Biochemist: The target is a putative PIN family toxin from a toxin-antitoxin system in unclassified Verrucomicrobiota, possibly just one domain of it.

Its sequence is: MKVVFDTNIVASACFWRGTPFDCLVAWAQGRCDAVVSPAILAEYHEILEELRLEYPNRKTVQWADALAGSALLVFPSERATGATTDFDDEMILECALAAEADYIITGDKKHLLPLIEYHGTRIITATVFLRLVAG

The starting 91-residue minibinder is: ESYYLKLYGEDGGARVKKVDGKWVMFQRINGKGYKFTMNEKKEAIQEEISKEEVKEVYEEAIKEFEKLSEEQKKLVILASKRPRSIKYKLQ

Predicted structure:
Amino acid sequence: MKVVFDTNIVASACFWRGTPFDCLVAWAQGRCDAVVSPAILAEYHEILEELRLEYPNRKTVQWADALAGSALLVFPSERATGATTDFDDEMILECALAAEADYIITGDKKHLLPLIEYHGTRIITATVFLRLVAG
Amino acid sequence: ESYYLKLYGEDGGARVKKVDGKWVMFQRINGKGYKFTMNEKKEAIQEEISKEEVKEVYEEAIKEFEKLSEEQKKLVILASKRPRSIKYKLQ
């Protein structure tokens, strides 16, 4: 199964133990195939740089670097302009479209989760994802 | 030497680095080195670069890997055993 992790899932997994961290461990264990694009990798690193400034003494797991090195890489060519009101969420949808991803994993109750699905990609929470890969 | 880049071979995984205030992705594809930058529309703009330039970026990544804790290294190595493919059409 191919999945795209929303930026906040990856960022949370780097800084804290919790459900987002468990999702990334499941990926590292081979329970799914994560997908990235140049745009979402840049967004992951931008947000992590901001968080490192906010929490300079917190030890982190380098999930964004691991994804850059080991996830499936796609180069989106179709735009998701107007699919959401958030420009950064458009990159997530565009990555999923290019990869023909099965799922987008997000906690965004405001912009992404209300879509339910995007061109055959289902949009689900980290908790729902962990149930799908639990077997 | 670091196992991080050696595990990926010649068509290794992407590396992301901040250059002059912009995030840049470096990648080896079919034995050639590429740099990908984002324009104002968040579109990837590709530029072929030398193998030496890409090698320098990957050597920096090896040094960063060697600074990780043993538990962090184990997670990176575990992730690096994932099958890798690149869905890309070069111009």

What is the site like?

Structural biologist: It is largely helical, with hydrophobic target residues such as W27, P38, L41 and W63, acidic E46 and E49, and a loop running through L73 and F75. Every structure and binding effect here is computed rather than measured.

Biochemist: What does R82Q do, in the binder loop after helix 3?

Structural biologist: It gives a better predicted binder and becomes the parent sequence. Arginine touches target W27 and G30, hydrogen-bonds to the C32 backbone and pairs with D33; glutamine keeps only G30. Those losses don't explain the gain, though a new salt bridge from binder E43 to target R79 may contribute.

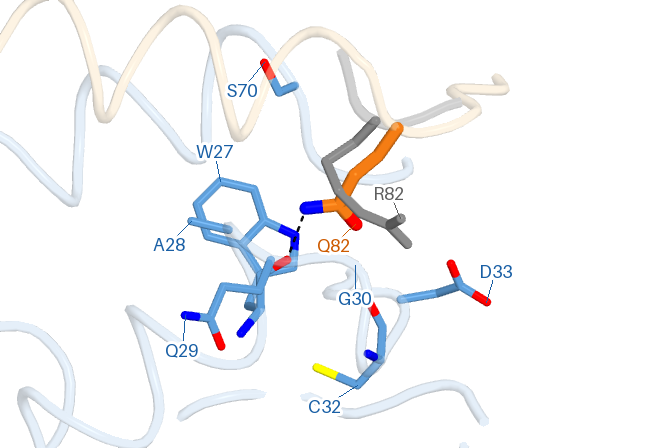
R82Q near target W27, G30, C32 and D33, with the old side chain gray, the new one orange and target residues blue. Throughout, dashed lines are the polar contacts of just the one model drawn; some don't hold up in repeat predictions, and the text doesn't count them.

Biochemist: And L75Y and A79K in helix 3, with R84M in the following loop?

Structural biologist: That variant comes out behind in the prediction. Tyrosine extends leucine's contact with target W63 to F21, V25 and V61, and lysine reaches S70. But methionine loses arginine's hydrogen bonds to the backbone of target A68, G69 and A71, which may outweigh the extra packing.

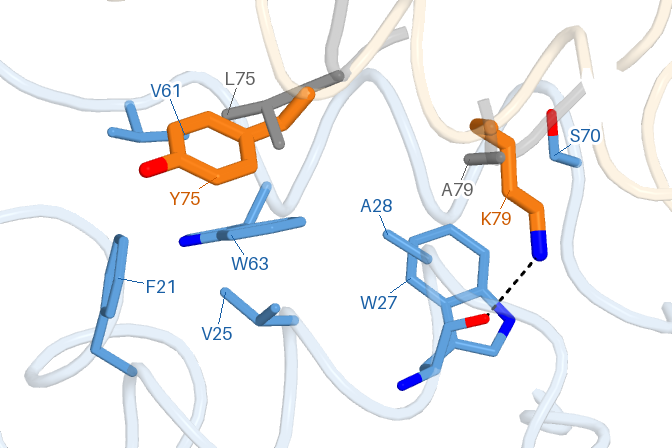
L75Y and A79K with target F21, V25, W27, A28, V61, W63 and S70.

Biochemist: What about F36M in strand 3, plus E71N and Q72E in helix 3?

Structural biologist: The predicted effect is strongly negative. Methionine keeps target F75 and adds L73. The salt bridge to target R17 passes from binder position 71 to 72, which loses its hydrogen bond to the T60 backbone. The whole binder shifts, and no single mutation can be blamed.

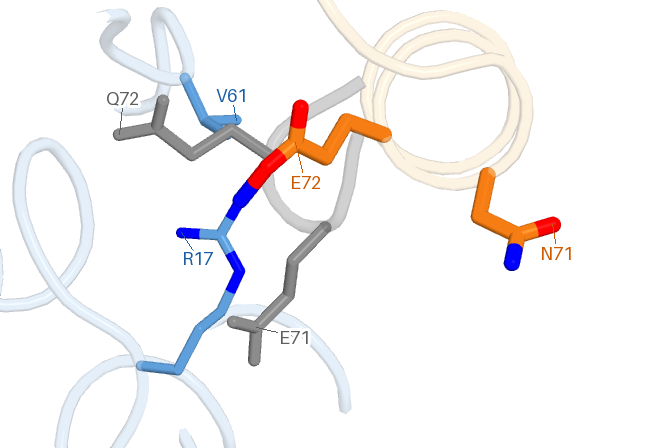
Q72E and E71N by target R17 and V61, with the old binder overlaid on the new pose.

Biochemist: How does R84V fare alone?

Structural biologist: It is a poorer predicted binder. Arginine's long side chain can donate hydrogen bonds to backbone carbonyls at target A68, G69 and A71. Short, nonpolar valine cannot, and makes no lasting contact, which probably accounts for the drop.

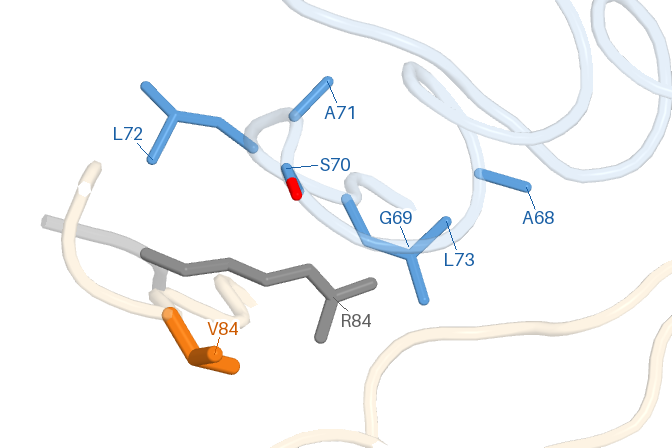
R84V beside the target stretch from A68 to L73.

Biochemist: And K89P, in the binder's tail?

Structural biologist: It comes out behind in the prediction. Proline meets target F75, where lysine had no stable contact. Elsewhere, binder M25 leaves target L41 and binder Q27 leaves L73, possibly cancelling that gain.

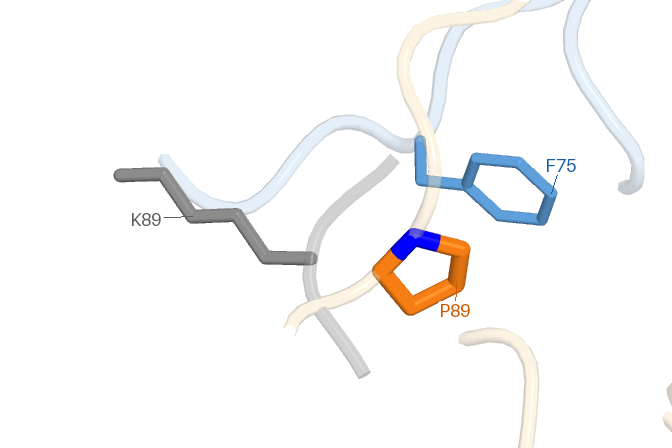
K89P next to target F75.

Biochemist: What happens with the loop mutations G13E and R84W, together with F36W in strand 3?

Structural biologist: The predicted effect is negative. Glutamate rests against target G69, which glycine only grazed, and W36 keeps the F75 contact. W84 makes no lasting contact, and binder S85 loses its backbone hydrogen bond to target L73. Bulk seems no substitute for arginine.

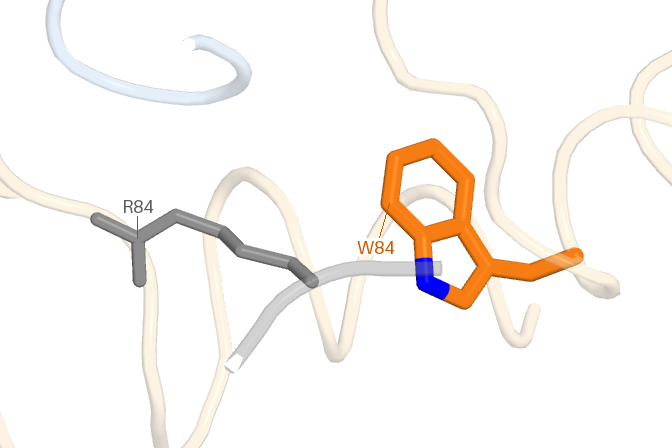
R84W, with the old binder overlaid on the new pose and no target residue near enough to draw.

Biochemist: How about M25E in strand 2, E43D in strand 4 and Q72M?

Structural biologist: This is a far poorer predicted binder. M25 lies across target P38, L41, L73 and F75; glutamate keeps only P38, and its charge probably suits that oily patch badly. D43 preserves the salt bridge to target R79, while M72 trades the T60 hydrogen bond for contact with V61.

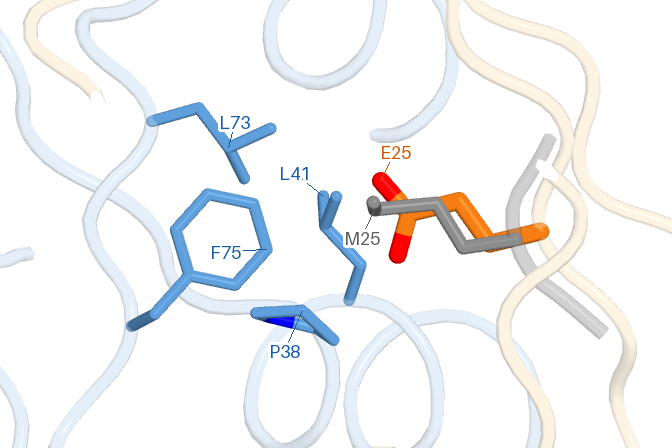
M25E with target P38, L41, L73 and F75.

Biochemist: And A14S in the loop before strand 1, M38I in strand 3 and Q72N?

Structural biologist: The variant comes out ahead in the prediction and is now the parent sequence. Serine retains alanine's backbone hydrogen bond to target A68. Isoleucine keeps target P38 and swaps A39 for A42. Asparagine preserves the T60 hydrogen bond while also touching V61. The credit can't be divided among them.

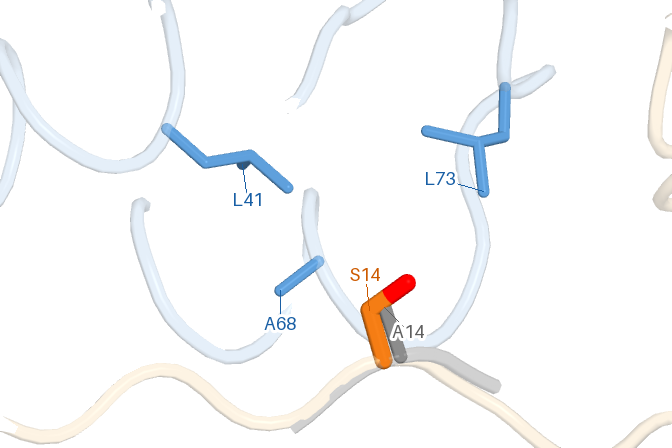
A14S near target L41, A68 and L73.

Biochemist: What do V16F in strand 1, E71D and R84D do?

Structural biologist: They put the design far behind in the prediction. Phenylalanine adds target A42 and A68 to valine's L41 and H45, but binder M25 loses L41, perhaps through crowding. The shorter D71 drops the salt bridge to target R17, and D84 cannot donate arginine's hydrogen bonds.

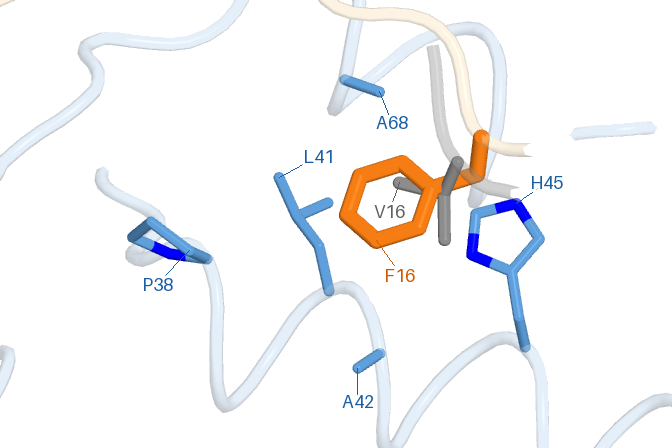
V16F among target P38, L41, A42, H45 and A68.

Biochemist: And A44E, in strand 4?

Structural biologist: Its predicted effect is negative. Both side chains touch target P38, so the contacts offer little explanation. A carboxylate may be costly beside that nonpolar ring.

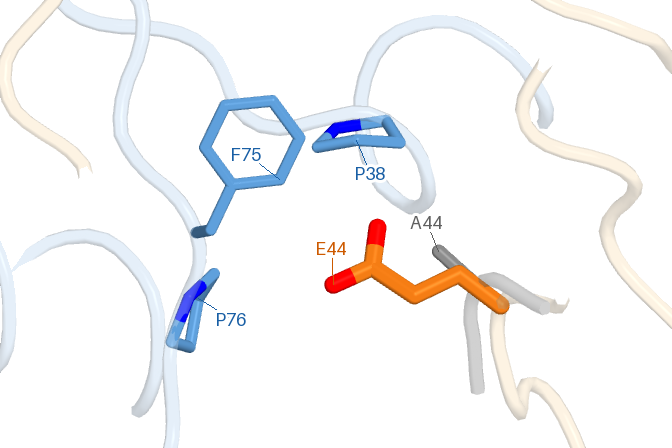
A44E with target P38, F75 and P76.

Biochemist: What does K89P do in this parent sequence?

Structural biologist: Again it yields a poorer predicted binder. Proline only brushes target F75, little advance on lysine, while binder I38 loses target A42 and binder K42 loses a salt bridge to target E43.

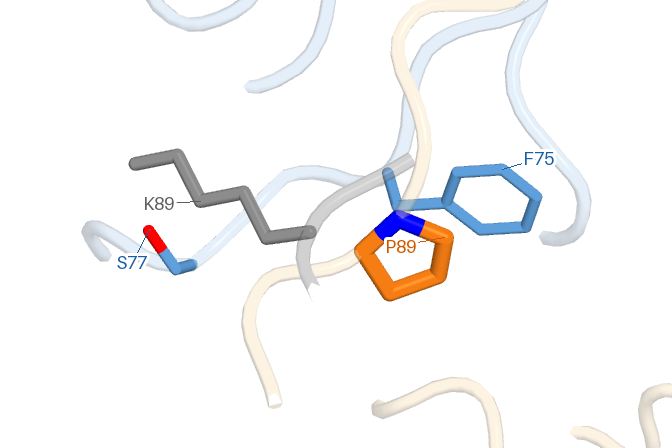
K89P near target F75 and S77.

Biochemist: How about S14Q, A79S and, in the tail, I86M?

Structural biologist: The predicted effect is severely negative. In the parent sequence these positions meet target A68, W27 with A28, and L73, respectively. The variant has no reliable modelled placement, so there are no new contacts to interpret.

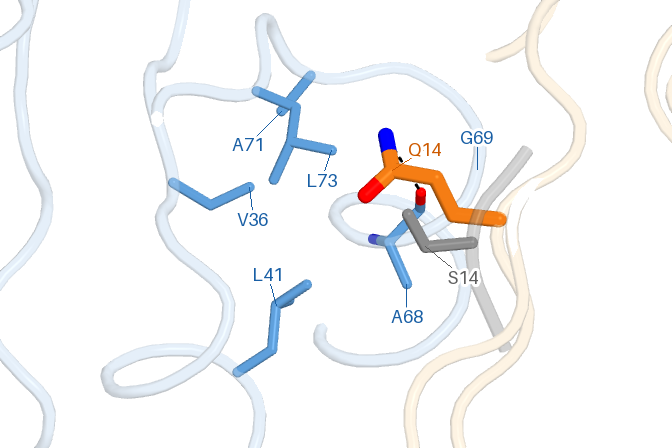
S14Q with target L41, A68, G69 and L73.

Biochemist: And G13T, A79V and I86L?

Structural biologist: That combination comes out behind in the prediction. Threonine, like glycine, only skims the target. Valine adds target S70 to W27 and A28, and leucine keeps L73. Binder W23 loses its hydrogen bond to target E46, but the contacts reveal no clear cause.

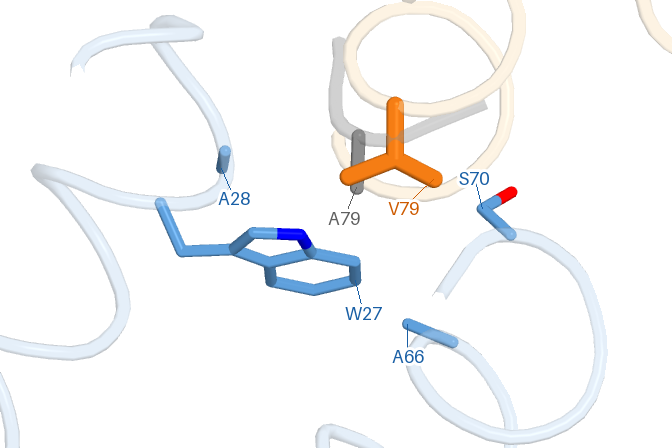
A79V with target W27, A28, A66 and S70.

Biochemist: What about Y8F in helix 1, with K87N and K89P in the tail?

Structural biologist: This is a better predicted binder, and it becomes the parent sequence. Neither aromatic at position 8 holds a stable contact here. Asparagine keeps lysine's backbone hydrogen bond to target L73 and its V74 contact, but loses the bond to A98. Proline settles against target F75. Since K89P alone was unfavorable, either the other mutations supply the gain or proline needs their company.

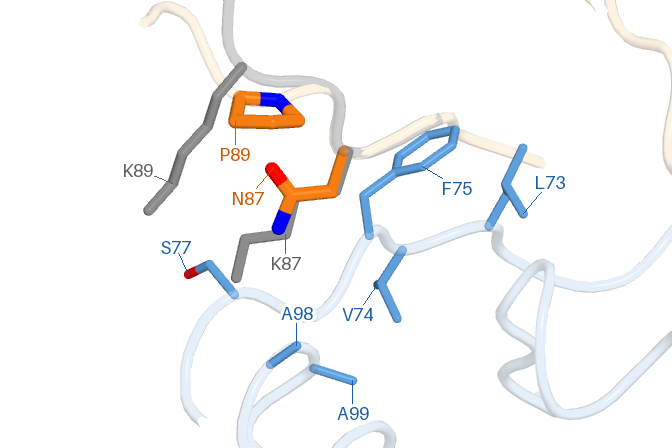
K87N and K89P with target L73, V74, F75 and A98.

Biochemist: How does I38Y fare?

Structural biologist: It falls far behind in the prediction. Tyrosine keeps isoleucine's contacts with target P38 and A39 and adds a hydrogen bond to the A39 backbone. Yet binder R84 slips off target A71, and binder P89 off F75. The ring may be too large to let the binder seat properly.

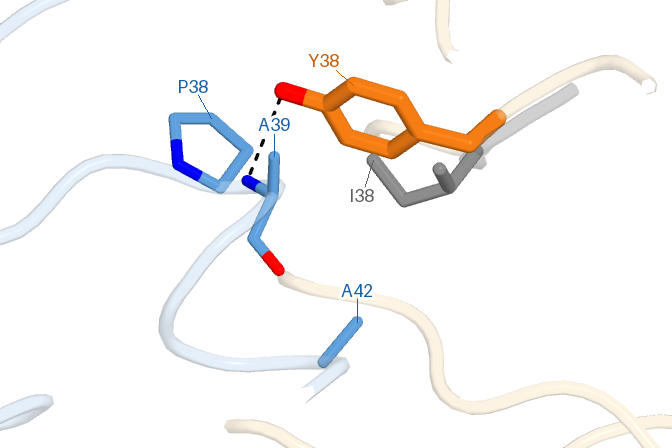
I38Y against target P38, A39 and A42.

Biochemist: And K42V in strand 4, with N72E and A79D?

Structural biologist: The result is a much poorer predicted binder, with all three positions left barely in contact. Valine lacks lysine's reach to target F87 and M91, and glutamate loses the T60 hydrogen bond. Aspartate brings charge to where alanine nestled against target W27 and A28, probably a poor match.

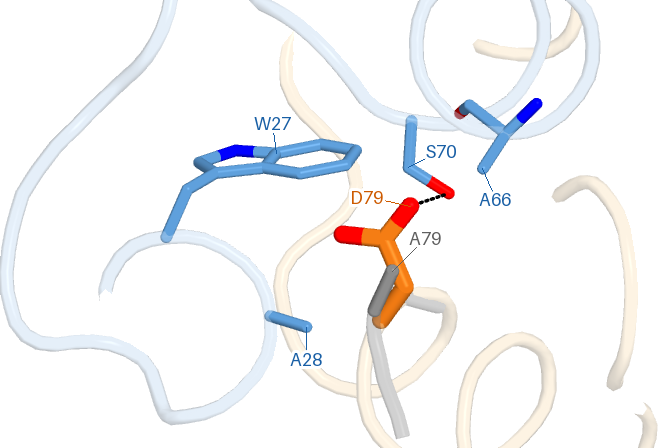
A79D with target W27, A28, A66 and S70.

Biochemist: What does N87E do?

Structural biologist: The predicted effect is negative. The backbone hydrogen bond to target L73 and the V74 contact both persist, so they don't explain it. Negative charge may be unwelcome here.

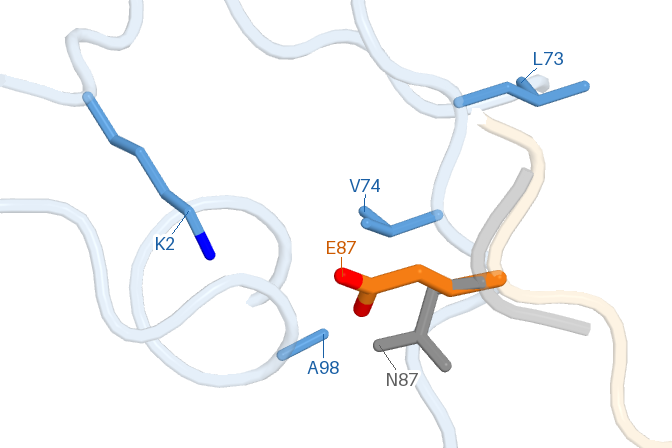
N87E near target K2, L73, V74 and A98.

Biochemist: How about I29S in strand 2, K42L and P89K?

Structural biologist: The variant comes out behind in the prediction. Serine and lysine both give up contact with target F75, while leucine keeps M91 but loses F87. Less cover for these aromatic rings is a plausible cause.

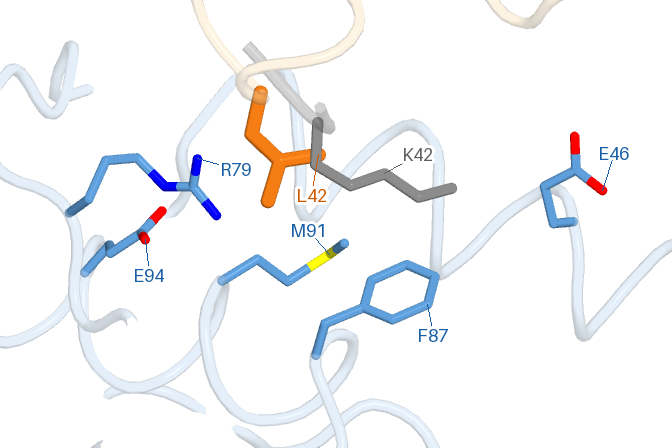
K42L with target R79, F87 and M91.

Biochemist: And V16Y, I38M and N72E?

Structural biologist: They make a far poorer predicted binder. Tyrosine adds target A42, A68 and a hydrogen bond to the P38 backbone, but, as with phenylalanine, binder M25 loses target L41. Methionine keeps isoleucine's contacts. Glutamate retains target V61 without the T60 hydrogen bond.

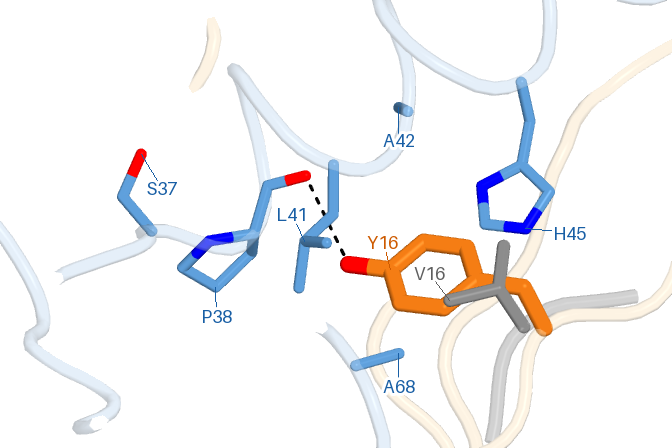
V16Y among target P38, L41, A42, H45 and A68.

Biochemist: Which design is best overall?

Structural biologist: The one carrying Y8F, A14S, M38I, Q72N, R82Q, K87N and K89P. It is a far better predicted binder than the start, with a confidently modelled interface.

Its sequence is: ESYYLKLFGEDGGSRVKKVDGKWVMFQRINGKGYKFTINEKKEAIQEEISKEEVKEVYEEAIKEFEKLSEENKKLVILASKQPRSINYPLQ

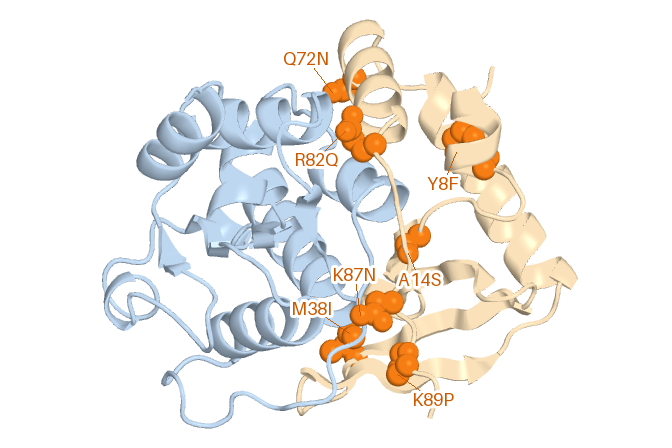
The final complex, with the target pale blue, the binder pale orange and side chains that differ from the start as orange spheres.

Biochemist: So what does this target want from a binder?

Structural biologist: The predictions favor nonpolar cover for target P38, L41, L73 and F75, supplied by binder V16, M25, I29, F36, I38, A44 and I86. Binder W23 lies along the target helix bearing H45, while L75 meets target W63 and little A79 fits against W27.

Around that, they favor polar anchors: arginine at binder position 84 for the target's backbone carbonyls, a neutral amide at 72 for T60, and backbone hydrogen bonds from 14 to A68 and from 85 and 87 to L73. Binder K18, E43 and E71 pair with target E49, R79 and R17.

Single mutations argue against valine at binder position 84, tyrosine at 38 and glutamate at 44 or 87. Less certainly, since the evidence comes from combinations, the predictions disfavor aromatics at 16 and acids at 25, 72 or 79. Extra contacts alone are a poor guide: the predictions favor side chains that fit while leaving these anchors in place.